Designing a minibinder against UPF0235 protein DRP71_06955

The binder covers a surface of loops and strands on UPF0235 protein DRP71_06955, from a Verrucomicrobiota bacterium, where lysines and arginines lie among alanines and prolines. All structures and outcomes here are computed, so experiments might show different effects on binding.

Target sequence: MKTCRLTIKAAPGSRVDSVDGMLGDAIKIRLRAPAVDGKANKALLDLLAQRLDLHPRDIRLVTGQTARLKIIEIAGRTEDEARQQLLGDPTLHSRQLE

Starting binder: SLLKRLKEIIKKAKEYEYSDDIEDEFKDFLKKAGKKKGKEYAENEEYLEKLVDIFYDIVLEDDANEENEKVKFILKVAQ

Folding the sequences together gives this model.
């Protein structure tokens, strides 16, 4: 079973849920959910499962429960596959994130 | 005061329902409050993102008050 870990920079309290591209070595992800009571964490895991076409059980938060910088473990994808599905989508442009 | 304004933004970040974008509100706080250094950070995206990281760390802490070292740091930067 292939697995990988991604570094995510979460932005809770946003108008939209979105994958904004790279911010340094991390992927910036906006979340409508607030930064309290684990709501943003749940929203993040749900968004990742949806975008990667995986079950929620395949995505887990490894570190960063109380921080914007998070490490997520993904079962069923390599790092390259996960990055491609999140960032390499034809509708994602680096210009929007620069 | 700067402390009062920062506490209001922190409170909004915990509640969310009344804000379009909490990150933008914090960035505006730095831009509006700062003299030289605050404006410099607001115009430097790399530094601004680091300050945003600290801001969210404060939001997630139960005792985000004037004695919190991260709160003191943000206020020092904003001045």
């Amino acid at each position: 079973m292939k697995t990988c870990r991604l570094t995510i920079k979460a932005a809770p309290g946003s108008r939209v849920d979105s994958v904004d591209g790279m911010l340094g070595d991390a992927i910036k992800i906006r979340l409508r959910a607030p930064a309290v009571d684990g709501k943003a964490n749940k929203a993040l895991l749900d968004l990742l499962a949806q975008r990667l076409d995986l079950h929620p059980r395949d995505i887990r938060l490894v570190t960063g429960q109380t921080a914007r910088l998070k490490i997520i473990e993904i079962a069923g994808r390599t790092e390259d596959e996960a990055r491609q599905q999140l960032l390499g989508d034809p509708t994602l442009h680096s210009r929007q994130l620069e | 005061s700067l402390l009062k304004r920062l506490k209001e933004i922190i409170k909004k970040a915990k509640e969310y329902e009344y804000s379009d974008d909490i990150e933008d509100e914090f960035k505006d706080f730095l831009k509006k409050a700062g003299k030289k250094k605050g404006k410099e950070y607001a115009e430097n995206e790399e530094y601004l993102e680091k300050l945003v990281d600290i801001f969210y760390d404060i939001v997630l802490e139960d005792d985000a008050n004037e004695e919190n070292e991260k709160v003191k740091f943000i206020l020092k930067v904003a001045q």

The helical, 79-residue binder meets the target's loops around G13 and P34, and sets acidic side chains against the target's K9, K28 and R68. Every swap is in the binder. Each design is compared with the parent sequence, meaning the best so far, which stays unless a replacement is named.

Problem. What do K14V in helix 1 and Y56M in helix 4 do?

Solution. The pair is predicted to be deleterious. In the parent, K14 rests against target V36, while Y56 lies on target P12 and R68 and hydrogen-bonds to the P12 backbone. Methionine lacks both ring and hydroxyl, which may matter, but the variant cannot be placed reliably and neither swap is isolated.

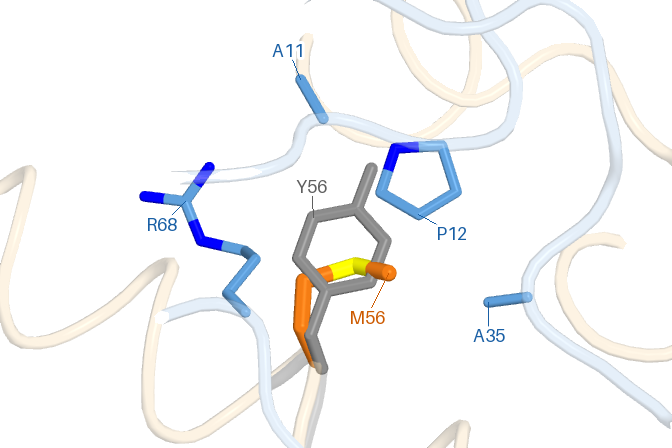
Y56M overlaid on the parent's pose near target A11, P12, A35 and R68, with the old side chain gray, the new one orange and target residues blue. Dashes in these pictures mark polar contacts in a single prediction; a bond that most other predictions lack is treated as absent in the text.

Problem. How does A13R in helix 1 fare with E49N in helix 4?

Solution. A deleterious effect is predicted, with no dependable binding pose. A13 only grazes target P34 and A35, whereas E49 leans on target L23 and forms salt bridges with K28 and R68. Removing an acid and adding a base plausibly suits this positive surface poorly.

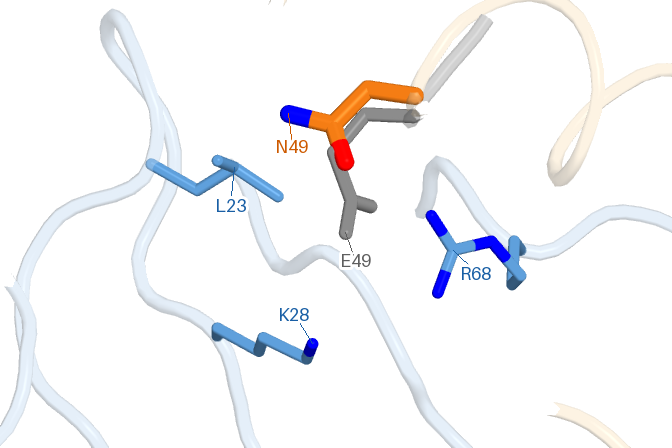
E49N overlaid on the parent's pose near target L23, K28 and R68.

Problem. What follows from D21R, just before helix 2, and D57G in helix 4?

Solution. These swaps are predicted to be deleterious. The parent's D21 sits against target S14, and D57 makes no lasting contact. The variant's placement is uncertain, but arginine could repel the nearby target R15, and glycine could loosen the helix.

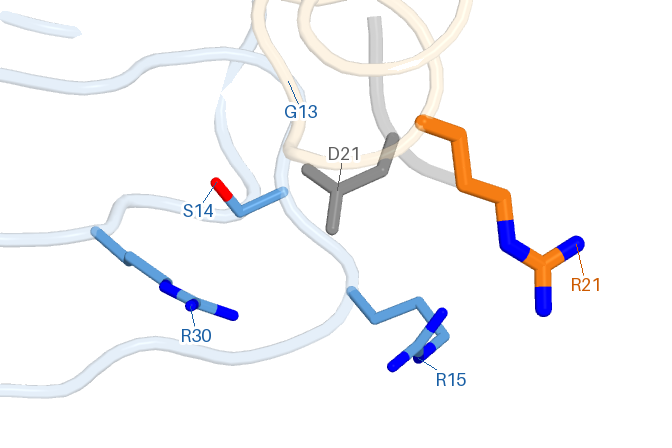
D21R overlaid on the parent's pose near target S14, R15 and R30.

Problem. What about E23R in helix 2 with E45Y in helix 4?

Solution. The prediction is deleterious, and the pose is unresolved. E23 pairs with target K28 and R68, so reversing its charge probably turns attraction into repulsion. E45 has no persistent target contact, though its swap may also contribute.

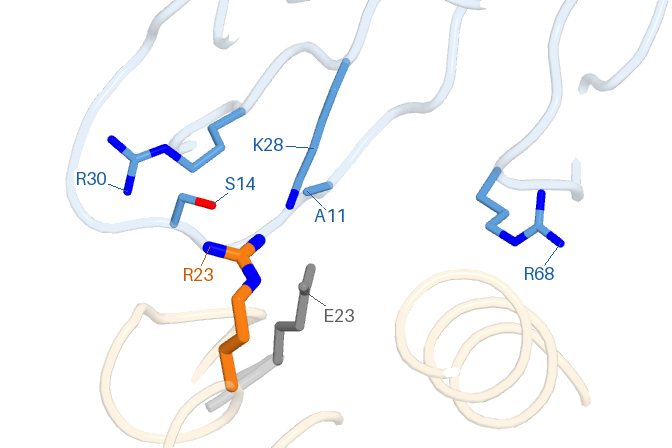
E23R near target K28, R30 and R68.

Problem. How do K14R in helix 1 and I22V in helix 2 affect the design?

Solution. They are predicted to be strongly beneficial, and this becomes the parent sequence. Where K14 rested on target V36, R14 makes backbone-to-backbone hydrogen bonds with A35 and V36. V22 keeps the backbone bond of I22 to target G13 and now also nestles against it.

Elsewhere, binder Y56 gains target A11, L60 trades target A35 for A67 and R68, and Y16 eases off target P34. Binder K27 also leaves the like-charged target K28. The binder seems to seat better overall, though neither swap can take the credit alone.

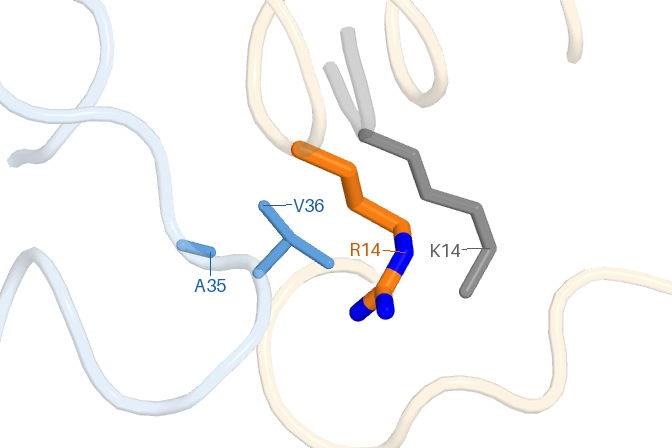
K14R beside target A35 and V36.

Problem. What happens with E15I in helix 1 and E23D in helix 2?

Solution. This design is predicted to be strongly deleterious and has no trustworthy pose. E15 only brushes target P34 and V36, while E23 forms a salt bridge with target K28. Aspartate keeps the charge but may be too short to reach.

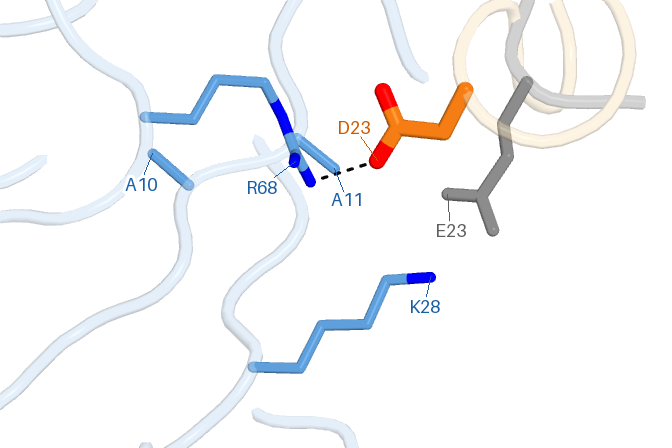
E23D near target A11, K28 and R68.

Problem. What is the effect of D53E and D57N, both in helix 4?

Solution. Together they are predicted to be strongly deleterious. D53 bridges target K9 and R68, and in this parent D57 hydrogen-bonds to the R68 backbone. Lengthening one acid and neutralizing the other may upset that geometry, although the model cannot position the variant with confidence.

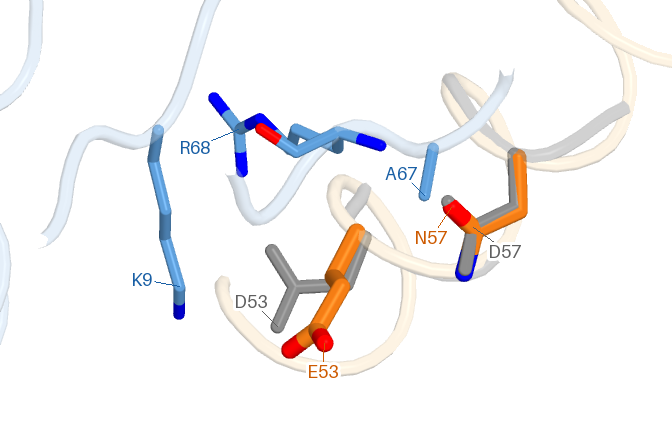
D53E and D57N overlaid on the parent's pose near target K9, A67 and R68.

Problem. How do E49K and E61D, also in helix 4, compare?

Solution. A strongly deleterious effect is expected, and no clear pose emerges. E49 touches target L23 and pairs with R68, which lysine would likely repel. E61 merely skims target T66, making its shortening the less obvious cause.

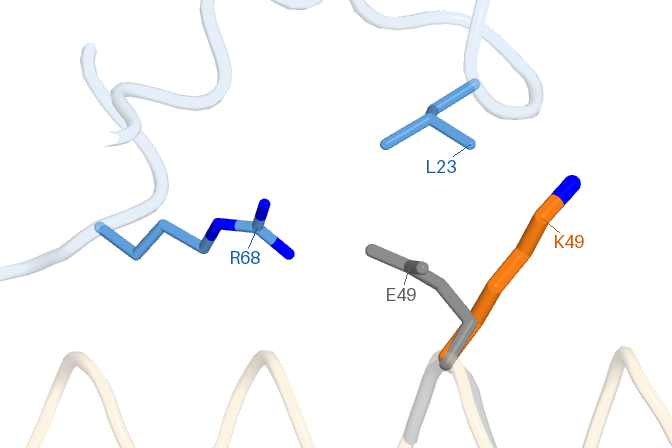
E49K overlaid on the parent's pose near target L23 and R68.

Problem. What do D20F, in the loop after helix 1, and Y56N bring?

Solution. The combination is predicted to be strongly deleterious, leaving the binder's position in doubt. D20 hardly meets target G13, but Y56 covers target A11, P12 and R68 and bonds to the P12 backbone. Asparagine, like methionine earlier, may be unable to replace the aromatic ring.

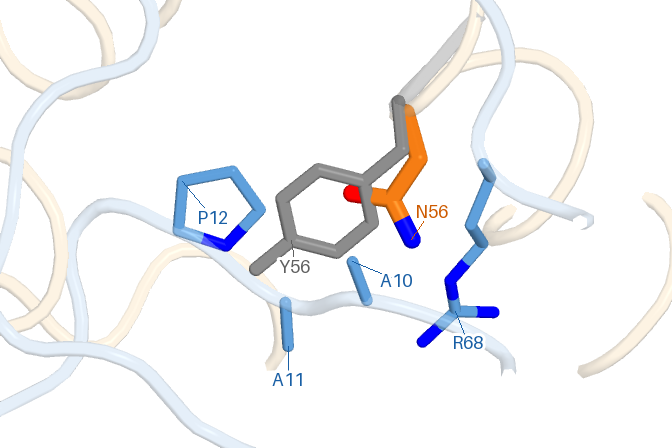
Y56N overlaid on the parent's pose near target A11, P12 and R68.

Problem. What comes of V52I and L60F in helix 4?

Solution. They are predicted to be beneficial, giving a new parent sequence. Residue 52 just grazes target R68 before and after. F60 keeps the contacts of L60 with target T66, A67 and R68, and extends to A10, P12, A35, A40 and K70. Its broad ring probably fills this largely nonpolar site better, though I52 may contribute.

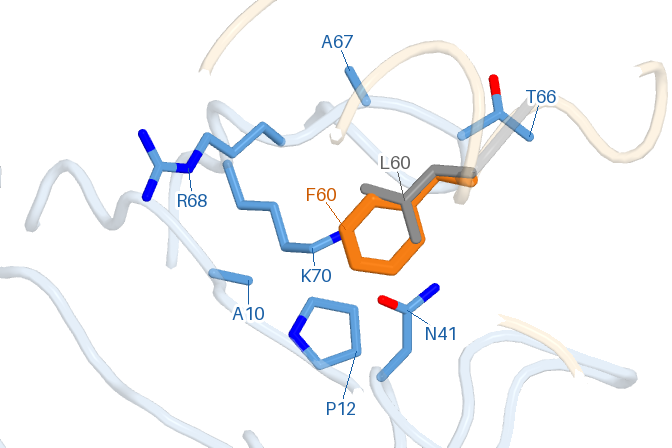
L60F among target A10, P12, T66, A67, R68 and K70.

Problem. How does the loop after helix 1 respond to Y16G and S19Y?

Solution. The model predicts a strongly deleterious change and offers no reliable pose. Y16 lightly touches target R32 and P34, as S19 does target G13, S14 and R15. Such faint contacts explain little, though a bulky ring at 19 might crowd the target loop.

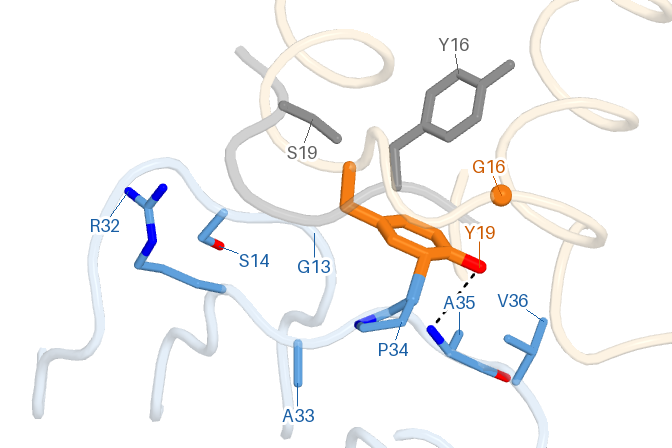
S19Y and Y16G near target G13, S14, R32 and P34.

Problem. What results from E23Y with D57W?

Solution. The result is predicted to be strongly deleterious. In the parent, E23 pairs with target K28 and R68, and D57 bonds to the R68 backbone. Large neutral rings presumably cannot reproduce these polar links, but the variant's pose is undetermined.

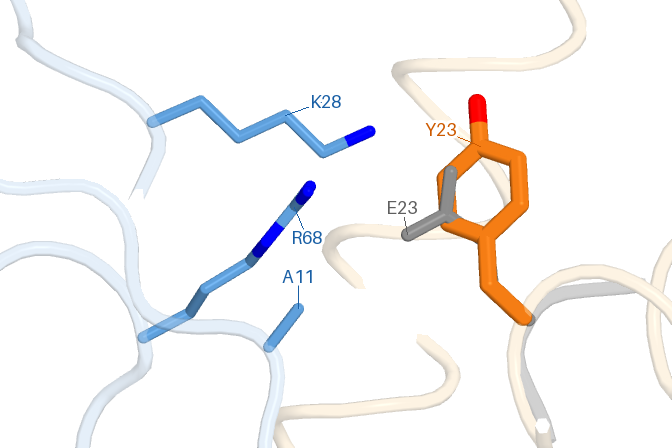
E23Y near target A11, K28 and R68.

Problem. What about E17N, in the loop after helix 1, with E61K?

Solution. These are predicted to be strongly deleterious. Residue 17 moves from target R32 to P34, and K61 lies against and hydrogen-bonds to target T66, which E61 only skimmed. The whole binder shifts: its D20 gains bonds to target G13 and S14, but its A13 and R14 lose their backbone bonds to target A35 and V36. That loss may outweigh the new contacts.

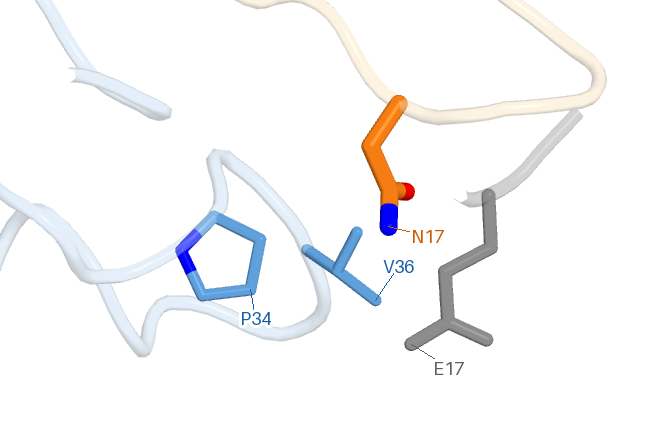
E17N near target P34 and V36, with the parent overlaid on the new pose.

Problem. How does E23Q combine with D53E?

Solution. Strongly deleterious is the prediction, with no settled pose. Glutamine removes the charge that E23 offers target K28 and R68, while glutamate lengthens the acid bridging target K9 and R68. Both designs containing D53E fare badly, but each carries another suspect swap.

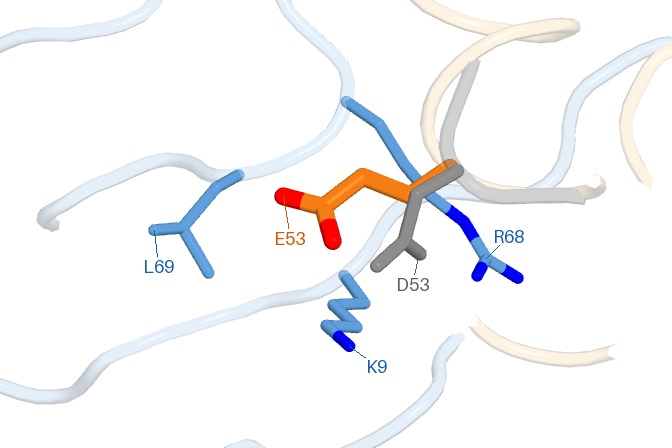
D53E overlaid on the parent's pose near target K9 and R68.

Problem. What do R14V and Y16G do together?

Solution. The pair is predicted to be beneficial and is carried into the parent sequence. V14 gives up the backbone bond of R14 to target A35, keeps the one to V36, and adds nonpolar contact with V36. G16 still brushes target P34 but leaves R32, whose backbone now hydrogen-bonds to binder Y18. Glycine may let the loop adjust.

Both V14 and G16 appeared in deleterious designs. This suggests that their partners there, Y56M and S19Y, did the harm, although the parents also differed.

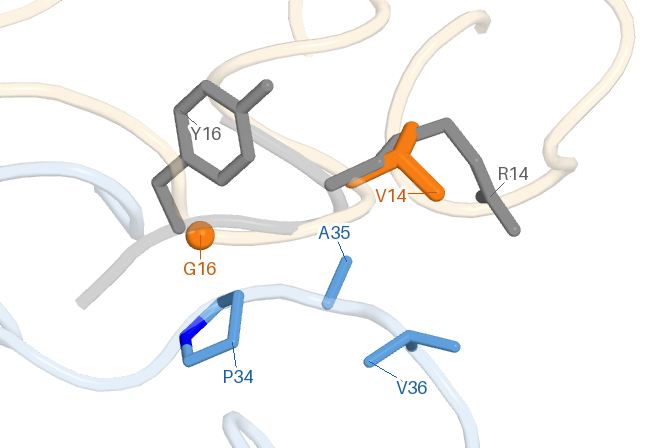
R14V and Y16G beside target P34, A35 and V36.

Problem. What is the outcome of A13V with D21Y?

Solution. This design is predicted to be strongly deleterious. V13 keeps the backbone bond of A13 to target A35 and gains contact with P12. In this parent, D21 touches target S14, bonds to the R15 backbone and forms salt bridges with R15 and R30. Y21 holds no stable contact, so losing that network is the likelier cause.

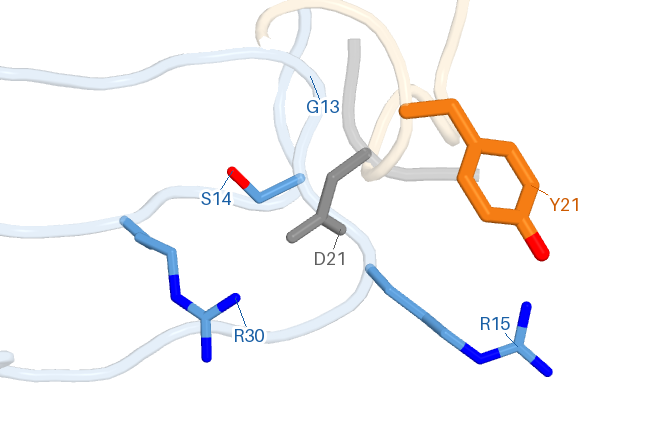
D21Y near target S14, R15 and R30.

The best design carries K14V, Y16G, I22V, V52I and L60F. It is predicted to be far better than the start, with a confidently modelled interface.

Final binder: SLLKRLKEIIKKAVEGEYSDDVEDEFKDFLKKAGKKKGKEYAENEEYLEKLIDIFYDIVFEDDANEENEKVKFILKVAQ

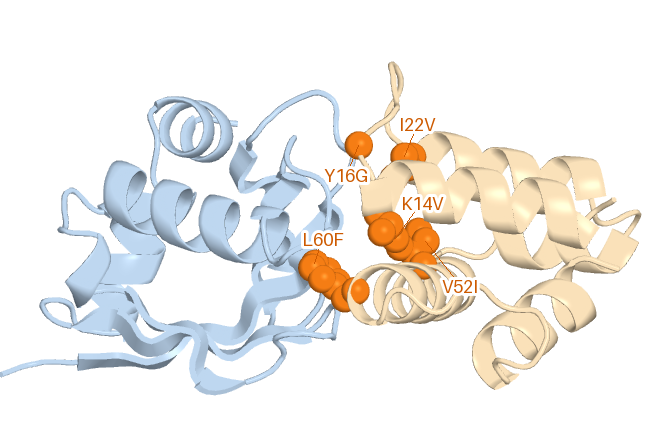
The final complex, with the target pale blue, the binder pale orange and side chains that differ from the start as orange spheres.

The predictions favor acids facing this target's basic residues: binder D21 for R15 and R30, E23 for K28 and R68, E49 for R68, and D53 for K9 and R68, with D57 bonding to the R68 backbone. They also favor aromatic rings at binder positions 56 and 60, covering target P12, R68 and nearby alanines. Compact A13, V14 and V22 make backbone bonds to target A35, V36 and G13, respectively, while binder Y18 bonds to the backbone of target R32.

Since every swap is tested in a pair, the cautions are inferences. The predictions argue against reversing, neutralizing or resizing those acids, removing the ring at 56, adding bulk at 19, or gaining peripheral contacts at the cost of the backbone bonds to target A35 and V36.